Side-chain replacements in a minibinder against a bacterial PAS domain protein

A tryptophan on a strand of the target, a bacterial PAS domain-containing protein, marks the site considered here. Beside it lies a largely hydrophobic, partly helical surface bordered by aspartates.

Target sequence: MTARPAFFDRLQGWWDGRAVGGRPPHRDALSPVEIMPMLPHLLMLDLTGPAPRVLWAGTAVKEALGGNPGDRPLDRTPLGGPEAVGALAHMIAEARPVEARLGGRPALLCPLADDNGAVTAALAGLAQPDP

Starting binder, 65 residues: SVMIFKTFRGVLRELLRIHREDPGVSPAQAIEAAQFFRALRKFKFGGYDPEDLRLFREFKEELAR

Modelled complex:
């Protein structure tokens, strides 16, 4: 049994503290001091277009995947596929953090909003795969 | 304060401060954070601002001092 990564709790806590009126935090509402401890395990997803793109990924994510998944469509990375699409659709519909799997890896998907309150990004934590 | 750092230069200044004041924060961690915040600016510009690249290069040099 794999314990939930401690950084998932930190990421969830950050999101919970920044949600206003039950709405996702704005995608520009991040600060260096809050995010740095988690960054190696994070990826940022760009949801503004018709298909999800990976905007950026941390060092631990890149090491786990054997390459940099950033700046490309999600479906062209090891994290893509129908499971990822379904998880993001669920996250968007709920407008709240959801636990899911990306490329067989446990993930915490945290929605972020634009100026209009629409979910247009996700800050995701990615755990090591199960043994 | 949620919106402390609205400019990339401001983010980089804060990262330098954190690195200098916290022995647990390495240059590599500061660089990773700078790259993350540079990537976030893509939402605002539809691409990378050339000034951000210049600032990032200067930031890396400052970290190496």
């Amino acid at each position: 049994m794999t314990a939930r990564p401690a950084f998932f709790d930190r990421l969830q806590g950050w999101w919970d503290g920044r949600a206003v009126g039950g709405r996702p935090p704005h995608r520009d509402a991040l600060s260096p001091v809050e995010i740095m401890p988690m960054l190696p395990h994070l990826l940022m997803l760009d949801l503004t277009g018709p298909a999800p793109r990976v905007l950026w990924a941390g060092t631990a994510v890149k090491e786990a995947l054997g390459g940099n998944p950033g700046d490309r469509p999600l479906d062209r990375t090891p994290l893509g596929g129908p499971e990822a699409v379904g998880a993001l659709a669920h996250m968007i519909a709920e407008a709240r953090p959801v636990e899911a799997r990306l490329g067989g890896r446990p993930a915490l998907l945290c929605p972020l909003a634009d100026d209009n309150g629409a979910v247009t990004a996700a800050l995701a934590g990615l755990a090591q795969p199960d043994p | 304060s949620v919106m402390i750092f609205k400019t990339f230069r401001g983010v980089l200044r804060e990262l330098l401060r954190i690195h200098r004041e916290d022995p647990g924060v390495s240059p590599a961690q500061a660089i990773e954070a700078a790259q993350f915040f540079r990537a976030l600016r893509k939402f605002k510009f539809g691409g990378y601002d050339p000034e951000d690249l210049r600032l990032f290069r200067e930031f890396k040099e400052e970290l190496a001092r």

The binder's second helix sets Glu32, Phe36 and Ala39 against that tryptophan, Trp56, while its first helix rests on target Pro32, Val33 and Met36. All structures and outcomes here come from computation, and none from measurement.

With A33L/K42L, the binder's hold on the target is predicted to loosen greatly. In the second helix, Ala33 touches only target Met36, whereas leucine also meets Pro32, Ile35 and Leu39, and the first helix loses contacts. Replacing binder Lys42 removes a salt bridge to target Asp71. Crowding, the lost charge pair or both could be responsible.

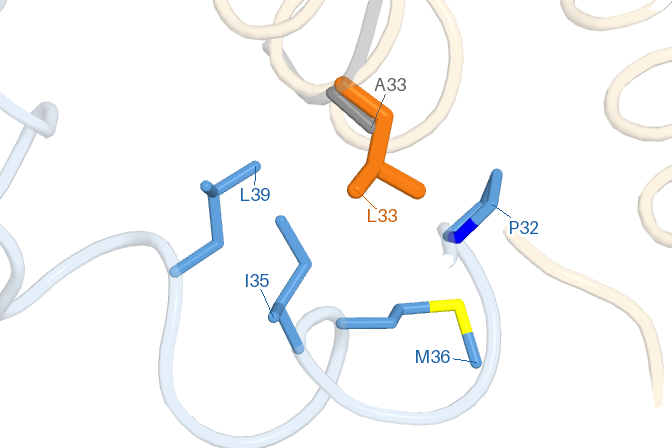
A33L beside target Pro32, Ile35, Met36 and Leu39, with the old side chain gray, the new one orange and target residues blue. Each close-up shows one of several predicted models, with close polar atoms joined by dashes; the text counts only contacts that most of the models share.

The modelled interface for F37Y is likely about as good as that of the starting design. Binder Phe37, in the second helix, lies against target Leu30, Ser31, Pro32 and Ile35, and tyrosine keeps only Pro32. The other contacts may be dispensable, or offset by new ones such as binder Lys44 against target Asp28.

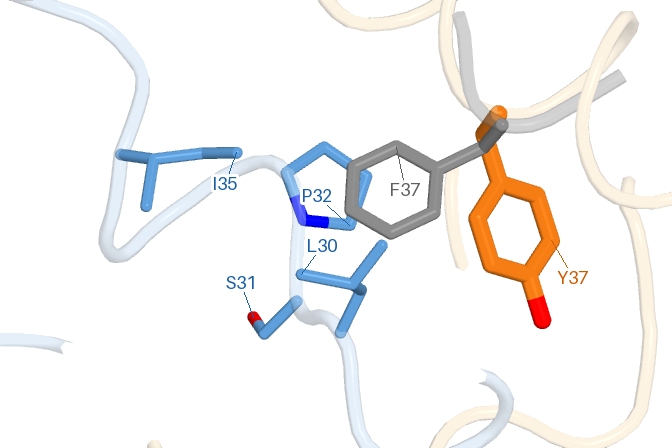
F37Y beside target Leu30, Ser31, Pro32 and Ile35.

Where L15K/L40Y is made, predicted affinity falls sharply, and the mutant cannot be placed reliably. Binder Leu15 normally covers target Pro32 and Met36, and binder Leu40 touches target Met44. A charge on nonpolar surface or an oversized ring could each do harm.

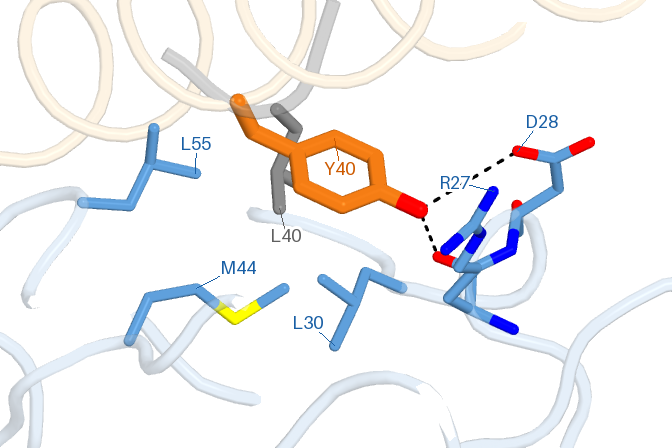
L40Y among target Arg27, Asp28, Leu30, Met44 and Leu55.

The E32K/F37Y mutant's computed affinity appears far lower than that of the starting design, with no dependable pose. Binder Glu32 hydrogen bonds to the backbone and side chain of target Thr59. Since F37Y alone is tolerated, suspicion falls on the lysine, whose side chain cannot accept hydrogen bonds.

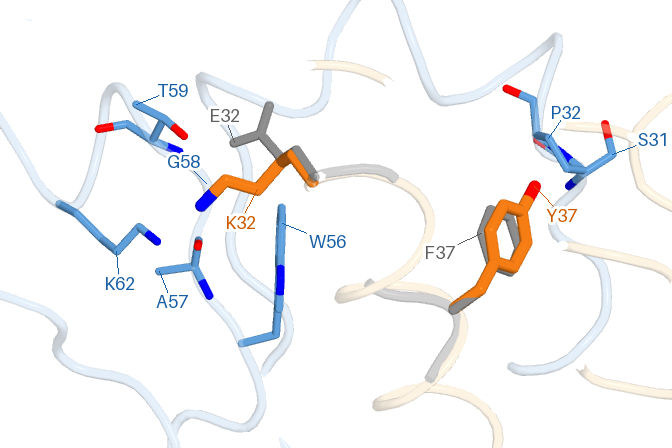
E32K/F37Y overlaid on the earlier pose, near target Pro32, Trp56 and Thr59.

Versus the starting design, Q35D/F37G is predicted to be the stronger binder. In the second helix, Gln35 only grazes target Trp56, but aspartate hydrogen bonds to it. Gly37 gives up nearly all of the ring's contacts, while binder Ala33 gains target Pro32 and first-helix contacts shift toward target Val33. The new bond, a better fit without the ring, or both may explain the gain. This mutant becomes the best design so far.

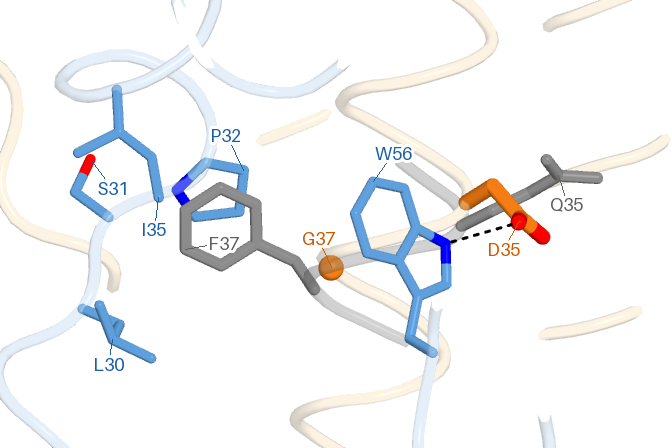
Q35D/F37G with target Leu30, Ser31, Pro32, Ile35 and Trp56.

Predicted affinity for E32I/K44N goes down steeply, and the binder's placement becomes uncertain. Isoleucine cannot reproduce the glutamate's hydrogen bonds to target Thr59. Further along the second helix, asparagine lacks the charge for the salt bridge that Lys44 makes with target Asp28. Either loss could matter.

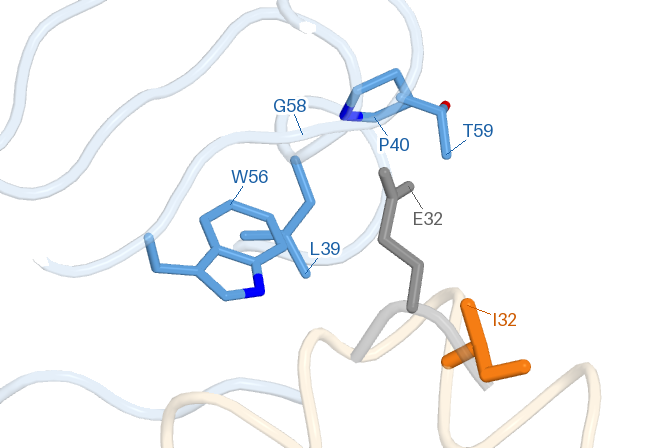
E32I overlaid on the earlier pose, near target Leu39, Pro40, Trp56 and Thr59.

With E32T/Y48N, the modelled hold on the target loosens greatly, leaving no trustworthy pose. Binder Tyr48 sits in a loop without lasting target contact, so position 32 is the likelier cause. Threonine is polar but probably too short to reach target Thr59.

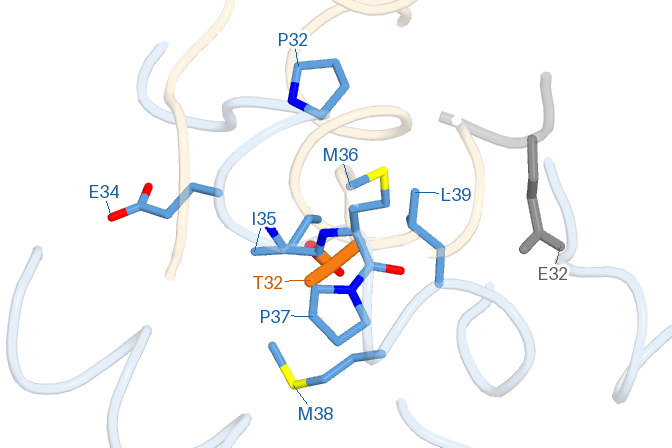
E32T overlaid on the earlier pose, with target Pro32, Ile35, Met36 and Leu39.

The computed interface for M3P/V11L is likely on a par with that of the best design so far. In the first helix, Leu11 settles against target Pro32, which valine hardly reaches, while Pro3 in the opening loop brushes target Asp28. Binder Ser1 gains a hydrogen bond to target His26. The added contacts bring no clear benefit, and the pair is not kept.

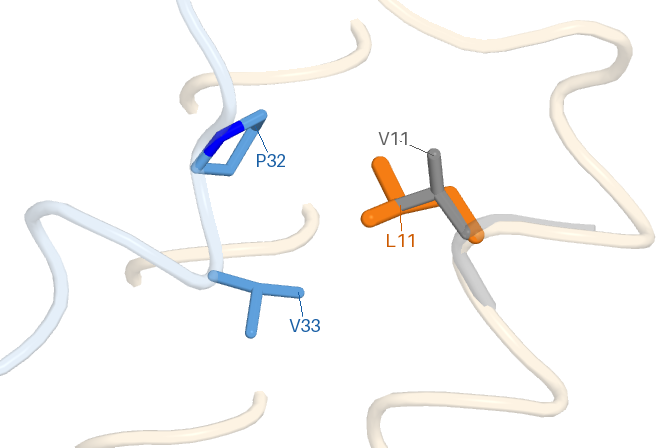
V11L beside target Pro32 and Val33.

Where A33V/F36I is made, expected affinity drops a long way, and no convincing pose emerges. Binder Phe36 nests among target Leu30, Pro32, Ile35, Leu39, Met44 and Trp56. Isoleucine may underfill this pocket, valine may crowd the alanine's spot, and both branch near the backbone, which suits a helix less well.

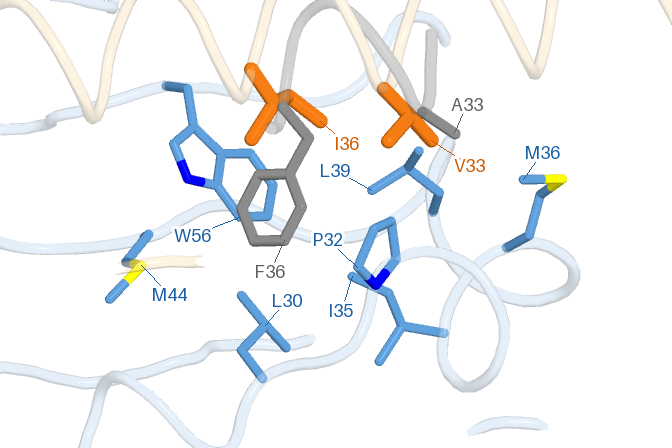
A33V/F36I among target Pro32, Ile35, Met36, Leu39, Met44 and Trp56.

Seemingly, F5L has about the same predicted affinity as the best design so far. Phe5, in the binder's opening loop, skims target Ser31. Leucine reaches target Val33 instead, while binder Ala33 loses target Pro32. The trade looks even, and phenylalanine stays.

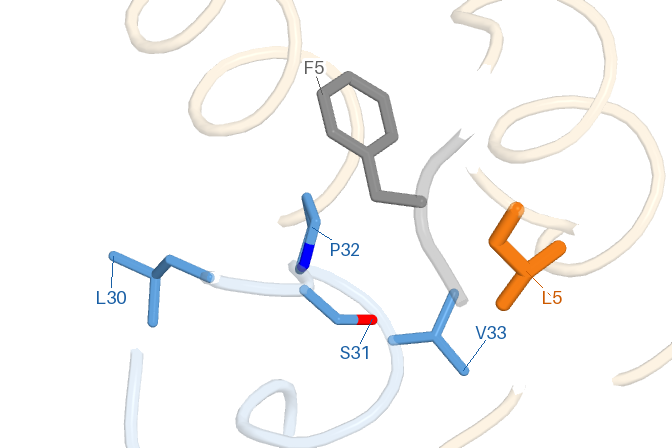
F5L near target Leu30, Ser31, Pro32 and Val33.

Versus the best design so far, A30S/F43I is predicted to be much the weaker binder, with no settled placement. Binder Ala30 scarcely meets target Met36, but binder Phe43 spreads across target Arg27, Met44, Asp46, Thr48, Leu55 and Ala121. Losing that broad ring is the more plausible cause, although it is not tested alone.

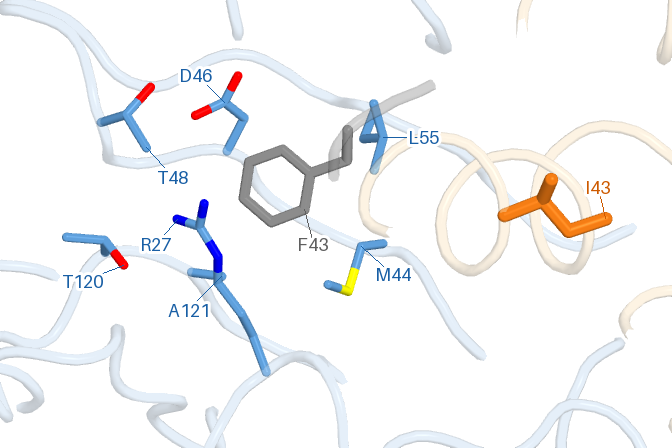
F43I overlaid on the earlier pose, near target Arg27, Met44, Leu55 and Ala121.

Predicted affinity for S1T stays about the same. Neither small hydroxyl side chain keeps a steady contact from the binder's tip in these models, and serine is retained.

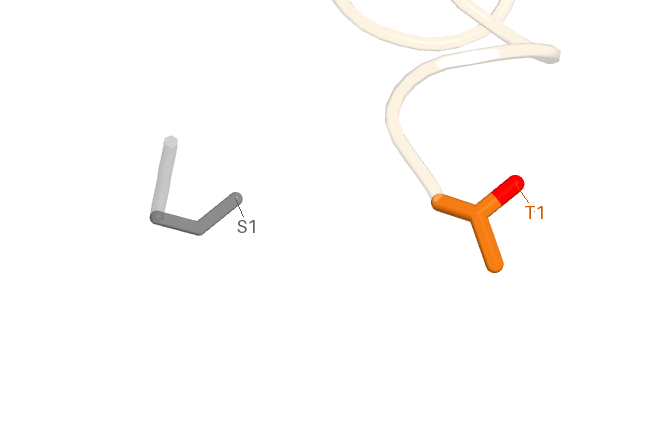
S1T with the old binder overlaid on the new pose and no target residue near enough to draw.

With V2R/E32S, the binder's hold is expected to loosen severely, and its pose is unresolved. Binder Val2 has no persistent target contact, whereas serine at position 32 probably lacks the length to bond with target Thr59 or lie along Leu39, Pro40 and Trp56. Every mutant lacking Glu32 fares badly, though each carries a second replacement.

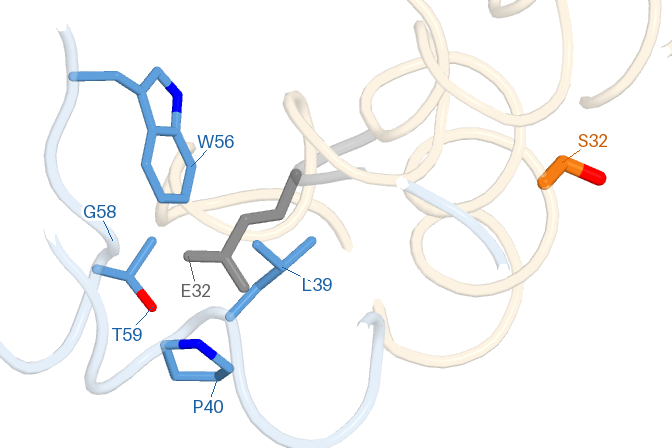
E32S overlaid on the earlier pose, near target Leu39, Pro40, Trp56 and Thr59.

The predicted interface for F5H likely matches that of the best design so far. Histidine makes no lasting contact and is not kept. Together with F5L, this suggests that binder position 5 contributes little.

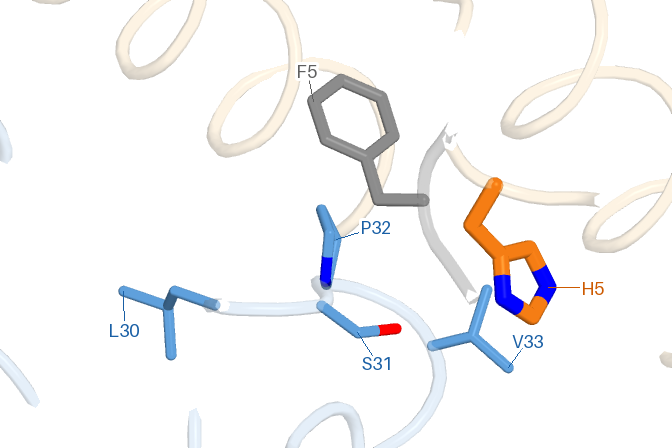
F5H near target Leu30, Ser31, Pro32 and Val33.

Where V11L is made alone, predicted affinity climbs. The longer side chain again rests on target Pro32, and binder Ser1 hydrogen bonds to target His26 and Asp28, although binder Glu14 and Leu40 each lose a contact. By inference, the proline in M3P/V11L masks this benefit, perhaps by constraining the opening loop. Leu11 joins the best design so far.

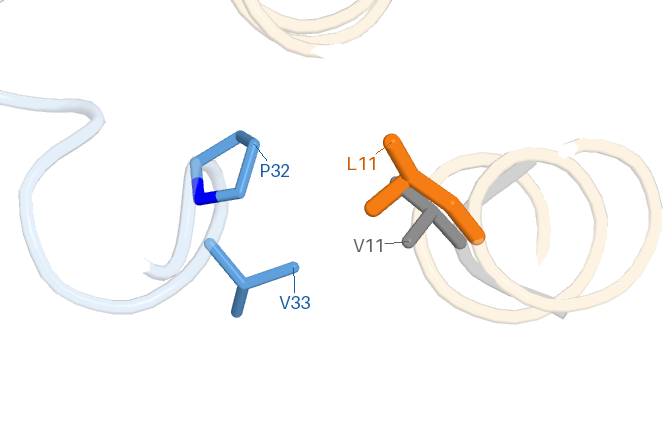
V11L with target Pro32 and Val33.

The A33F mutant's computed affinity seems far lower than that of the best design so far. The ring adds target Ser31, Ile35 and Leu39 to the alanine's contacts, yet binder Ser1 loses its bonds to target His26 and Asp28. As with A33L/K42L, more contact accompanies a worse result, suggesting that bulk here disturbs how the helix sits.

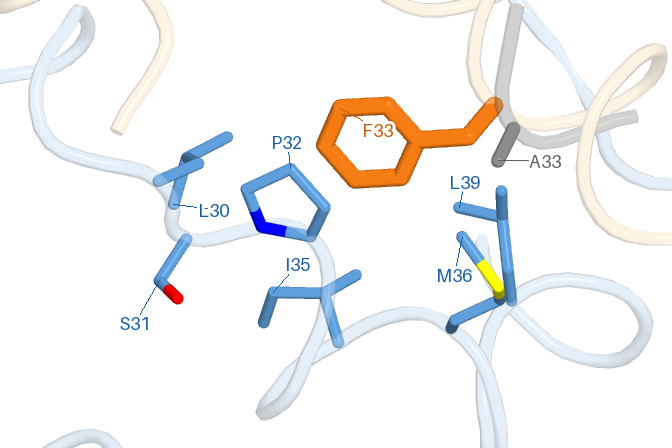
A33F among target Ser31, Pro32, Ile35, Met36 and Leu39.

Versus the best design so far, I4T is probably the weaker binder in the model. Binder Ile4 lies against target Ala29 and Ser31 and shares a backbone hydrogen bond with target Asp28. Threonine only brushes Asp28 and Ala29, and binder Ser1 lets go of target His26 and Asp28. The larger, nonpolar isoleucine may pin the loop in place.

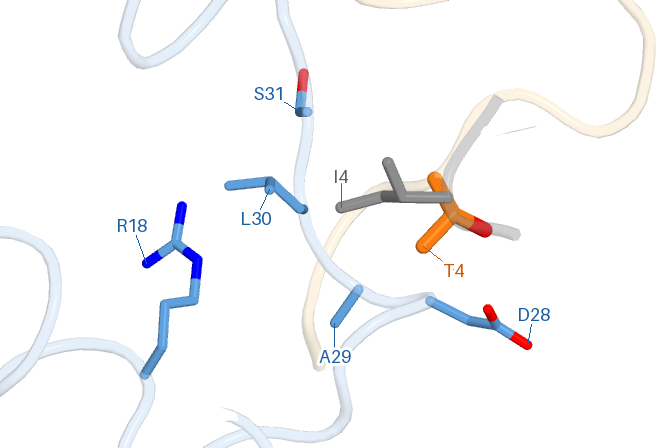
I4T near target Asp28, Ala29, Leu30 and Ser31.

The best design overall carries V11L/Q35D/F37G. It has a confidently modelled interface and is predicted to bind far better than the start.

Final sequence: SVMIFKTFRGLLRELLRIHREDPGVSPAQAIEAADFGRALRKFKFGGYDPEDLRLFREFKEELAR

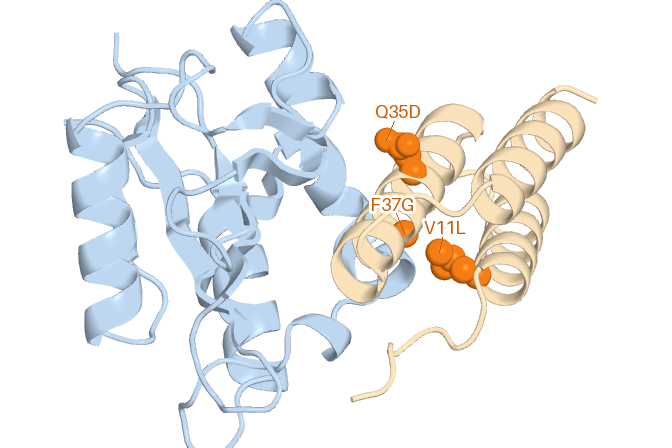
The final complex, with the target pale blue, the binder pale orange and the V11L/Q35D/F37G positions as orange spheres.

The predictions favor a binder anchored by its second helix: aromatic Phe36 and Phe43 on the largely hydrophobic surface around target Met44, and a long hydrogen-bond acceptor, Glu32, reaching target Thr59. They also favor a small Ala33, the pairing of Asp35 with Gly37, and lysines at 42 and 44 facing target Asp71 and Asp28, although most of these are tested only in pairs. Elsewhere, nonpolar Leu11 suits target Pro32, and Ile4 appears to secure the opening loop, while position 5 tolerates change. The changes to avoid are bulk at binder position 33, a small polar residue at 4, loss of Glu32 or either anchoring ring, and the combination of a charge at 15 with a larger ring at 40.